# Fitting a Helical Minibinder to an HNH Nuclease Domain-Containing Protein

The site on this bacterial HNH nuclease domain-containing protein posed a problem of mixed chemistry. Its helices and loops placed aliphatic and aromatic side chains beside acidic ones, so a partner had to cover nonpolar surface while leaving charges solvated or paired.

Target sequence: MSRITRKVRSRIAVQANYQCGYCQMQEVVSGVPLTIEHILPIAHGGGDDEANLWLSCRLCNEAKGALITAIDPQTDQYVPLFNPRSQVWKEYFAWDEAGTHIIGQNRIGRATIAALSLNSDLRVCSRAIWVEAGWHPPKNK

Starting sequence of the 71-residue binder: MSKLSKLLKEFLKENPSIRDQFEKFKKFGKKGYEIAKKKGKSDDVVAFFIFPQNTLKKIVEAFMKFLKRKE

In silico complex, binder last:
Amino acid sequence: MSRITRKVRSRIAVQANYQCGYCQMQEVVSGVPLTIEHILPIAHGGGDDEANLWLSCRLCNEAKGALITAIDPQTDQYVPLFNPRSQVWKEYFAWDEAGTHIIGQNRIGRATIAALSLNSDLRVCSRAIWVEAGWHPPKNK
Amino acid sequence: MSKLSKLLKEFLKENPSIRDQFEKFKKFGKKGYEIAKKKGKSDDVVAFFIFPQNTLKKIVEAFMKFLKRKE
């Protein structure tokens, strides 16, 4: 029975650059705190080990639920969801020219976009407003 | 310029009250955003002070309604 401590939460937030691991929503831009997410969900036996933890927005966390795999709509193959702790975001995703849509660059990227609804109307409209304000997309390396 | 970006500008032009609020938040938000990035992003307090959730949410909702009228 472990509890995620404040020190662990702070370390993970720094590691994630205060961004959602899936959609790159910036905590400072959204005005809503990001949450600790379990990469392997508790429903699949995942624990509170720091190696199993990352940062996500509420929309991504809720859409992910207990999923660990998803269907790539281009190939109809089951693949793992993107793992933000061990995989590099820009190898799986890219922002479109306007910064409003996430583009999947491979099977895992496309499956993750579809499963987590990363380009829903709410997300795309929010991003358009953030882009107009000069706050999005995040400048990551 | 994307089609969505052009529609956002049209939306703001047609809604001067919202446009004025947005421009006000751009001015305050730019300084606050830079301060928050320097201090380390972190906690609920900074987010609440810089980007009031109600105002941005209402602007997003109004923009989504505008887009539905265009379709």

All structures and outcomes were computed rather than measured, with each effect judged by comparing modelled interfaces. Each mutant was compared with its parent sequence, the best design so far. Residues belong to the binder unless assigned to the target.

## 1. Positions 8 and 30

Changing L to D at position 8 and K to R at position 30 was predicted to impair binding severely. In helix 1, L8 had rested against target A128, I129 and E132, whereas K30 only grazed target W135. No reliable pose emerged, plausibly because aspartate brought charge onto nonpolar surface beside another acid.

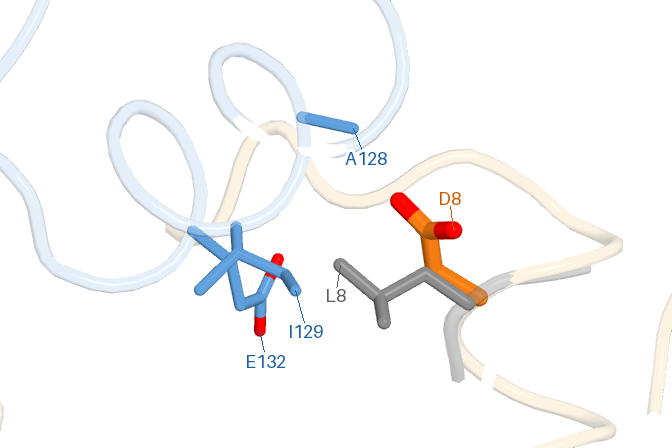
L to D at position 8, overlaid on the parent pose, with the old side chain gray, the new orange, and target A128, I129 and E132 blue. Throughout, dashed lines are the polar contacts of just the one model drawn; the text counts only contacts that most of the models share.

## 2. Positions 29 and 63

The mutant with G to F at position 29 and F to V at position 63 greatly underperformed in silico and could not be placed confidently. G29 had lightly touched target W135, and F63 had covered target C125. Crowding at the former or lost coverage at the latter could have been responsible.

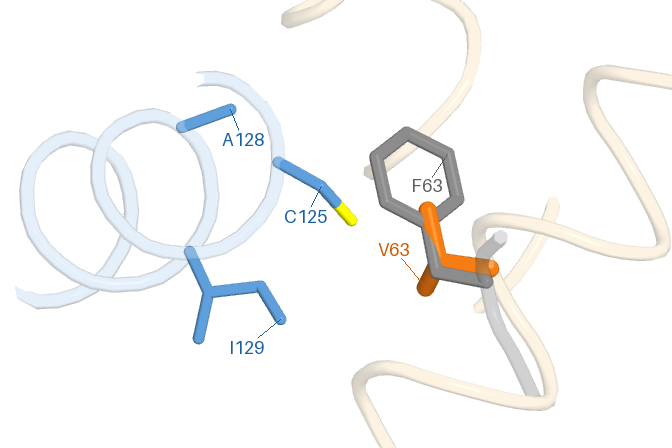
F to V at position 63, with target C125, A128 and I129.

## 3. Positions 8 and 51

Together, L to F at position 8 and F to E at position 51 were predicted to destabilize the complex. F8 retained target I129 and E132 but lost target A128, suggesting a poorer fit than leucine. Position 51 made no steady contact, although its new charge may also have mattered.

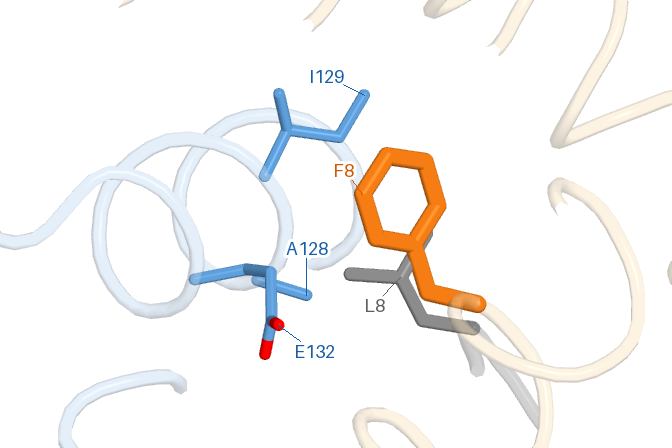
L to F at position 8, beside target A128, I129 and E132.

## 4. Positions 47 and 67

Predicted binding was essentially unchanged by A to G at position 47 with L to F at position 67. F67 lay against target D121 and C125, extending leucine's slight contact, while G47 lost alanine's marginal ones. The effects may have been small or offsetting.

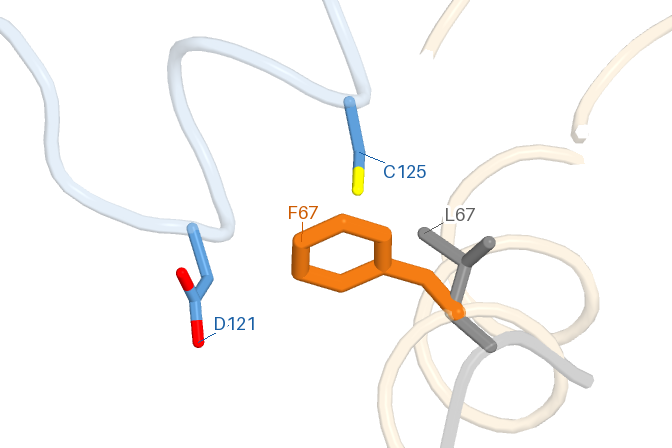
L to F at position 67, with target D121 and C125.

## 5. Positions 41 and 44

With K to R at position 41 and D to E at position 44, the mutant roughly matched the parent sequence in silico. R41 formed a backbone hydrogen bond with target Y18, and E44 withdrew from target P33 and the like-charged target E27. These apparently peripheral adjustments brought no net advantage.

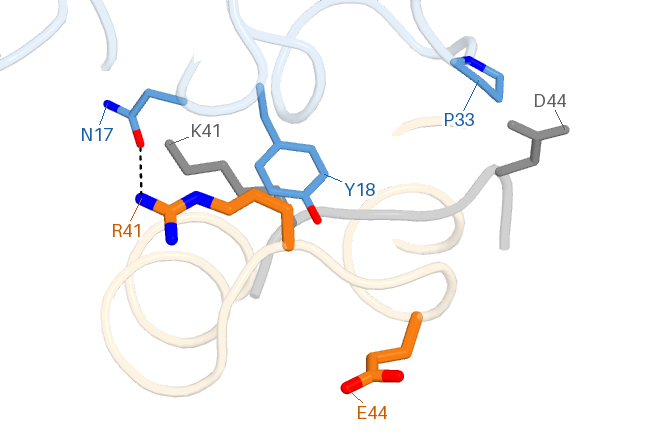
K to R at position 41 and D to E at position 44, with target N17, Y18 and P33.

## 6. Positions 25, 26, 59 and 60

Combining F to W at position 25, K to E at position 26, I to A at position 59 and V to T at position 60 was predicted to destabilize the complex greatly. V60 had contacted target S126 and I129, and K26 target A133. Threonine's hydroxyl may have suited the isoleucine poorly, but no dependable pose remained to examine.

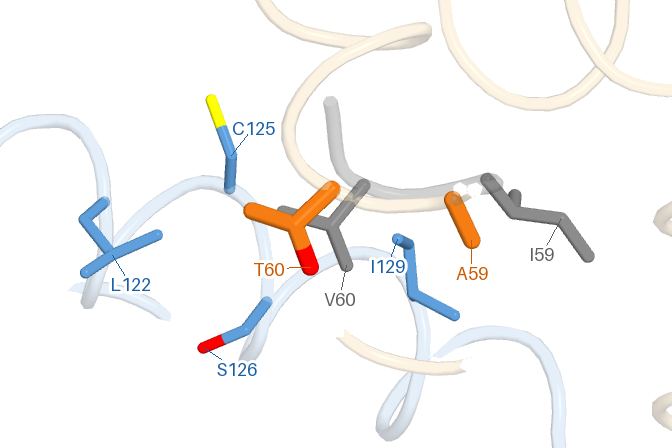
V to T at position 60 and I to A at position 59, with target L122, C125, S126 and I129.

## 7. Positions 22, 26, 30 and 48

Predicted binding was severely impaired by F to A at position 22, K to Q at position 26, K to R at position 30 and F to E at position 48. The F22 ring had spanned target I129, E132 and A133, probably beyond alanine's reach. With the pose uncertain, no single cause could be assigned.

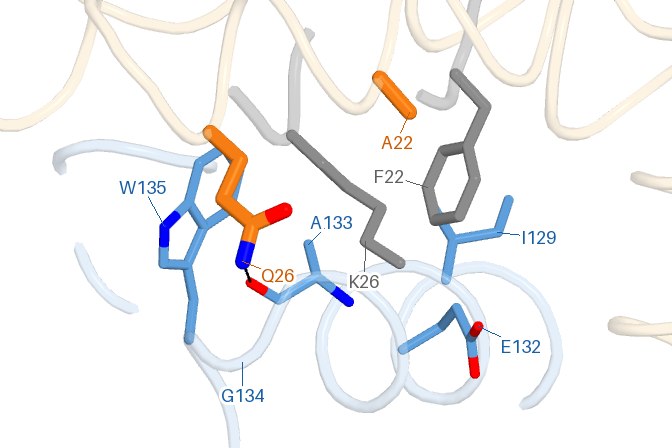
K to Q at position 26 and F to A at position 22, near target I129, E132 and A133.

## 8. Positions 9 and 41

The mutant carrying K to N at position 9 and K to A at position 41 underperformed in silico. N9 still skimmed target E132, but A41 and its neighbour S42 both lost target Y18. Removing lysines may also have reduced attraction to this acidic site.

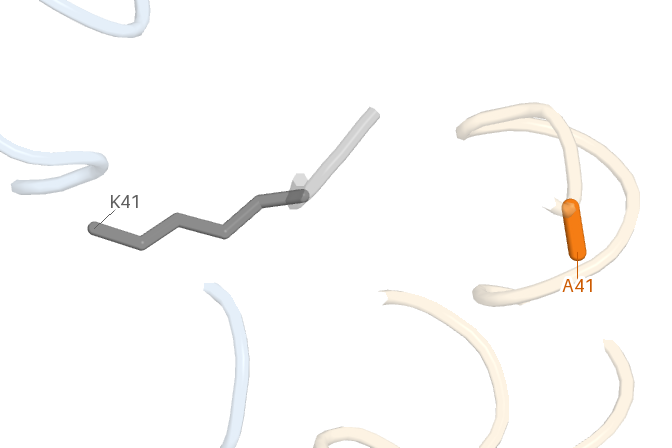
K to A at position 41, with the parent overlaid on the new pose and no target residue near enough to draw.

## 9. Positions 26, 29, 41 and 64

Strong destabilization was predicted for K to W at position 26, G to L at position 29, K to F at position 41 and M to V at position 64. Flexible M64 had reached target D121, L122 and C125. Shortening it, or adding bulk near target A133 and W135, might explain why no credible pose appeared.

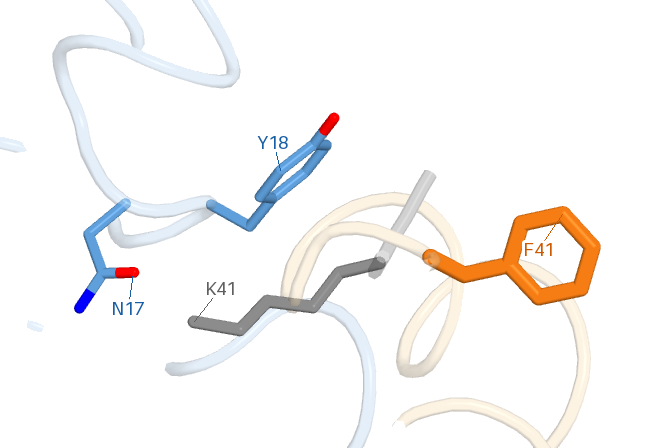
K to F at position 41, overlaid on the parent pose beside target N17 and Y18.

## 10. Positions 44 and 51

Changing D to E at position 44 and F to W at position 51 was about neutral in silico. E44 again left target E27 and P33, and neither ring at position 51 steadily engaged the target. The starting design remained the parent sequence.

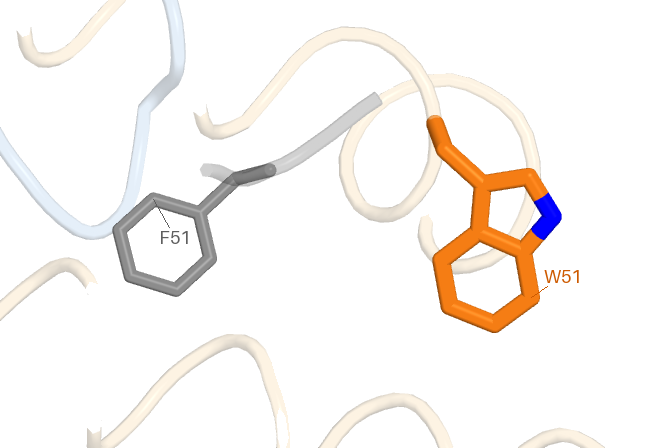
F to W at position 51, with the parent overlaid on the new pose and no target residue within drawing range.

## 11. Positions 28 and 52

The pair F to H at position 28 and P to A at position 52 was predicted to improve binding, and both were carried forward. H28 made no steady contact and A52 only brushed target V28, but the pose shifted. K9 formed a salt bridge with target E132 and Y33 hydrogen-bonded to target E27, while S42 left target Y18. Removing proline may have relaxed helix 3, although that change was not isolated.

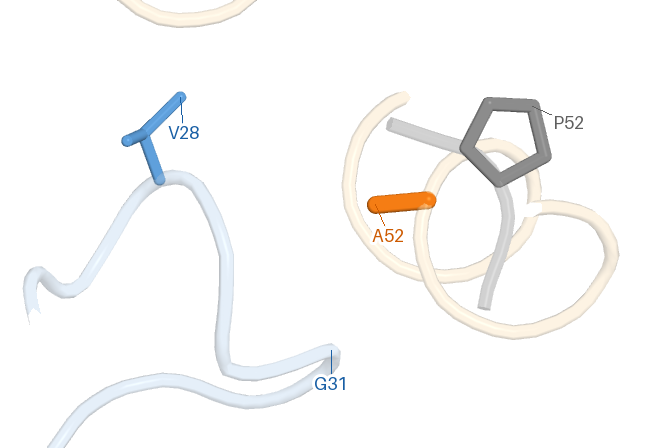
P to A at position 52, with target V28 and G31.

## 12. Positions 5, 9, 25 and 53

A mutant with S to M at position 5, K to R at position 9, F to L at position 25 and Q to G at position 53 outperformed the parent sequence in silico and replaced it. Where serine had scarcely met target E132, M5 covered target A128, V131 and E132. R9 preserved the salt bridge, K26 hydrogen-bonded to the target E132 backbone, and Y33 exchanged target E27 for target Q26. These gains presumably outweighed the reduced packing of L25 and G53.

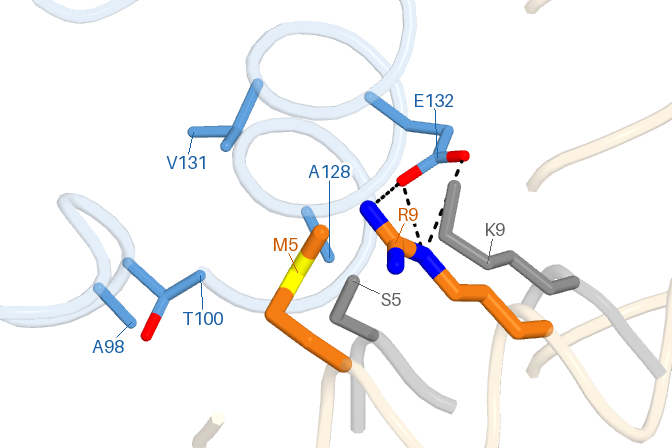
S to M at position 5 and K to R at position 9, with target A128, V131 and E132.

## 13. Positions 8 and 22

Introducing L to P at position 8 and F to Y at position 22 was predicted to impair binding sharply. Y22 gained hydrogen bonds to the backbone of target I129 and A133, yet P8 lost target I129, L4 lost target V124, and M5 lost target A128 and V131. This pattern suggested that proline had distorted helix 1.

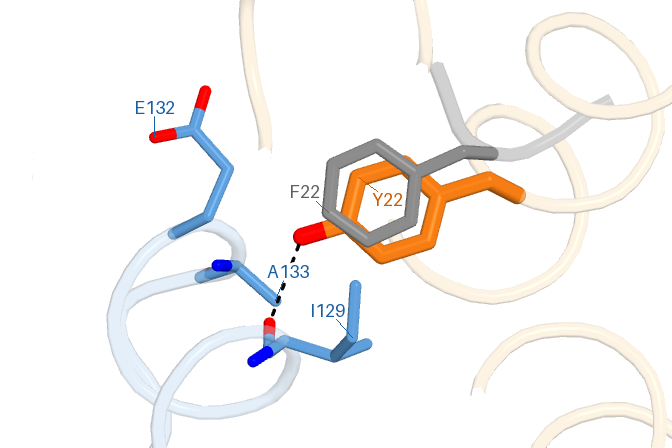
F to Y at position 22, with target I129, E132 and A133.

## 14. Positions 26 and 33

The modelled complex was destabilized by K to E at position 26 with Y to D at position 33. Y33 had lain against target V28, V29 and W135 while hydrogen-bonding to target Q26 and the target W135 backbone. The short, charged aspartate kept none of this. E26 still met target A133 but lost lysine's hydrogen bond, so both changes may have contributed.

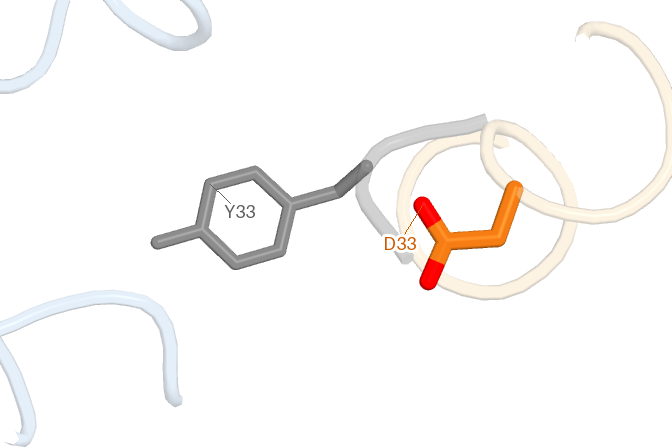
Y to D at position 33, with the parent overlaid on the new pose and no target residue close enough to show.

## 15. Positions 8, 26, 49 and 56

With L to F at position 8, K to V at position 26, F to L at position 49 and L to R at position 56, the mutant underperformed heavily in silico and lacked a trustworthy pose. F49 and L56 had both contacted target W135. A smaller side chain and a new charge may have disrupted that packing, alongside any effects at positions 8 and 26.

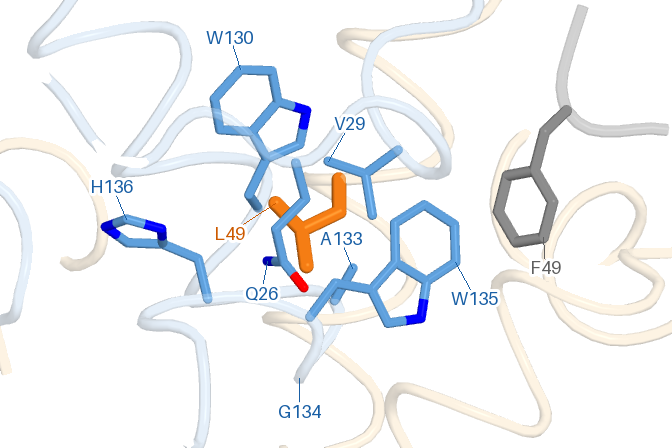
F to L at position 49, overlaid on the parent pose near target V29, W130 and W135.

## 16. Positions 37 and 64

Changing K to D at position 37 and M to I at position 64 left predicted stability much the same, and neither was retained. Position 37 had no steady partner. I64 lost target D121 but kept target L122 and C125, suggesting that the nonpolar contacts sufficed.

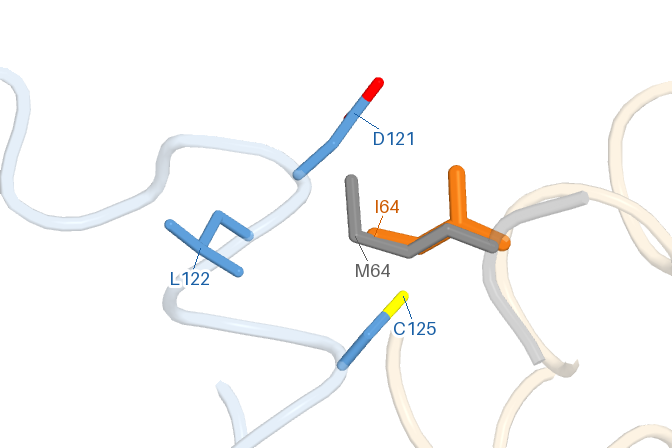
M to I at position 64, with target D121, L122 and C125.

## 17. Positions 32 and 60

Together, G to L at position 32 and V to L at position 60 were predicted to stabilize the complex, giving a new parent sequence. L60 kept valine's contacts with target C125, S126 and I129 and also reached target L122. F48 gained target W135, while L56 took up target I129 as F22 released it. L32 had no steady target contact but may have stiffened helix 2.

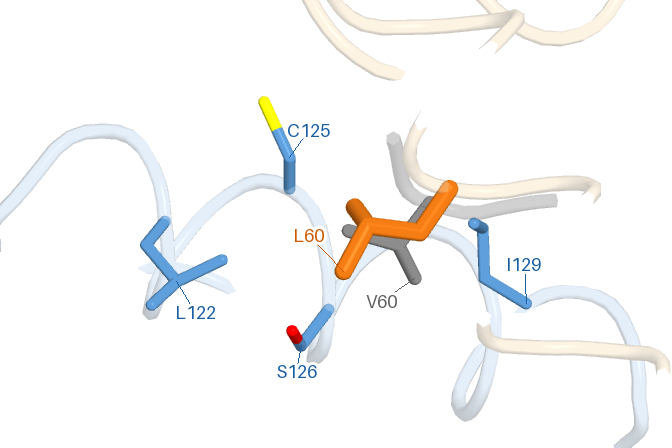
V to L at position 60, among target L122, C125, S126 and I129.

## 18. Positions 4 and 8

Severely impaired binding was predicted for L to E at position 4 with L to Q at position 8. The leucines had covered target T100, V124, A128, I129 and E132. No convincing pose remained, probably because polar replacements erased much of the hydrophobic face of helix 1.

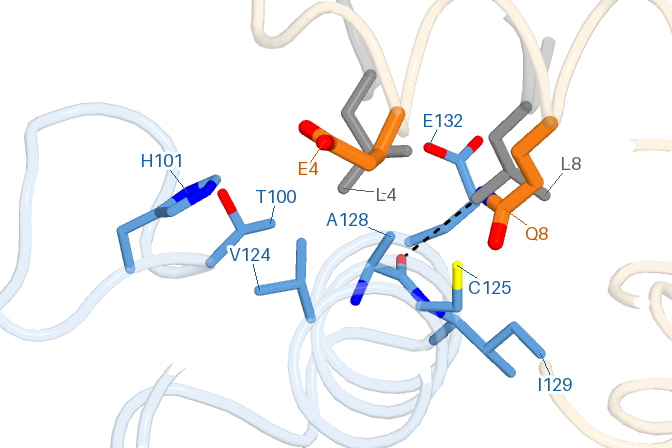
L to E at position 4 and L to Q at position 8, with target T100, V124, A128, I129 and E132.

## 19. Positions 5, 33, 56 and 63

The mutant bearing M to Y at position 5, Y to W at position 33, L to F at position 56 and F to W at position 63 underperformed by a wide margin in silico. The original residues had all packed against the target, including its V131, W135 and C125. Larger rings may have overfilled the interface, though the pose was too uncertain to tell.

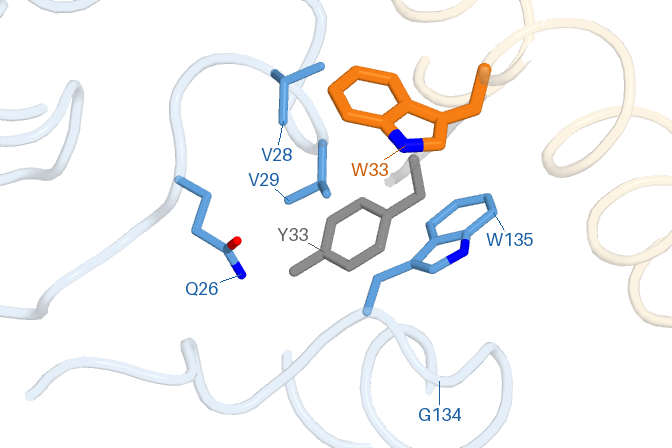
Y to W at position 33, overlaid on the parent pose beside target Q26, V28, V29 and W135.

## The resulting design and the site's preferences

Mutant 17 was the best overall and far outperformed the starting design in silico, combining its own changes with those of mutants 11 and 12.

Final sequence: MSKLMKLLREFLKENPSIRDQFEKLKKHGKKLYEIAKKKGKSDDVVAFFIFAGNTLKKILEAFMKFLKRKE

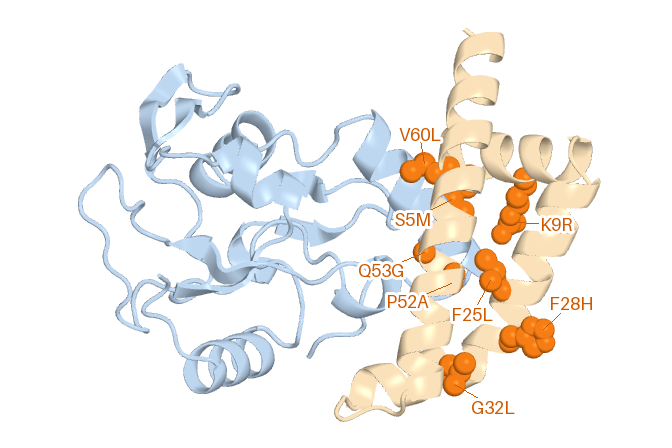
The final complex, with the target pale blue, the binder pale orange and side chains differing from the start as orange spheres.

The predictions favored an aliphatic face against the target helix spanning D121 to A133: leucines at binder positions 4, 8 and 60, methionine at 5, and methionine or isoleucine at 64, flanked by F22 and F63. Around target W135, they favored tyrosine at 33 for both packing and hydrogen bonding, supported by F48, F49 and L56. Basic residues at 9 and 26 complemented the charge and backbone of target E132. Alanine at 52 and leucine at 32 possibly helped through helix shape.

Because changes came in groups, these preferences remained inferences. The predictions argued against polar residues or proline on the hydrophobic face, against truncating the rings at 22, 33 and 63, and against bulkier aromatics where side chains already fitted closely.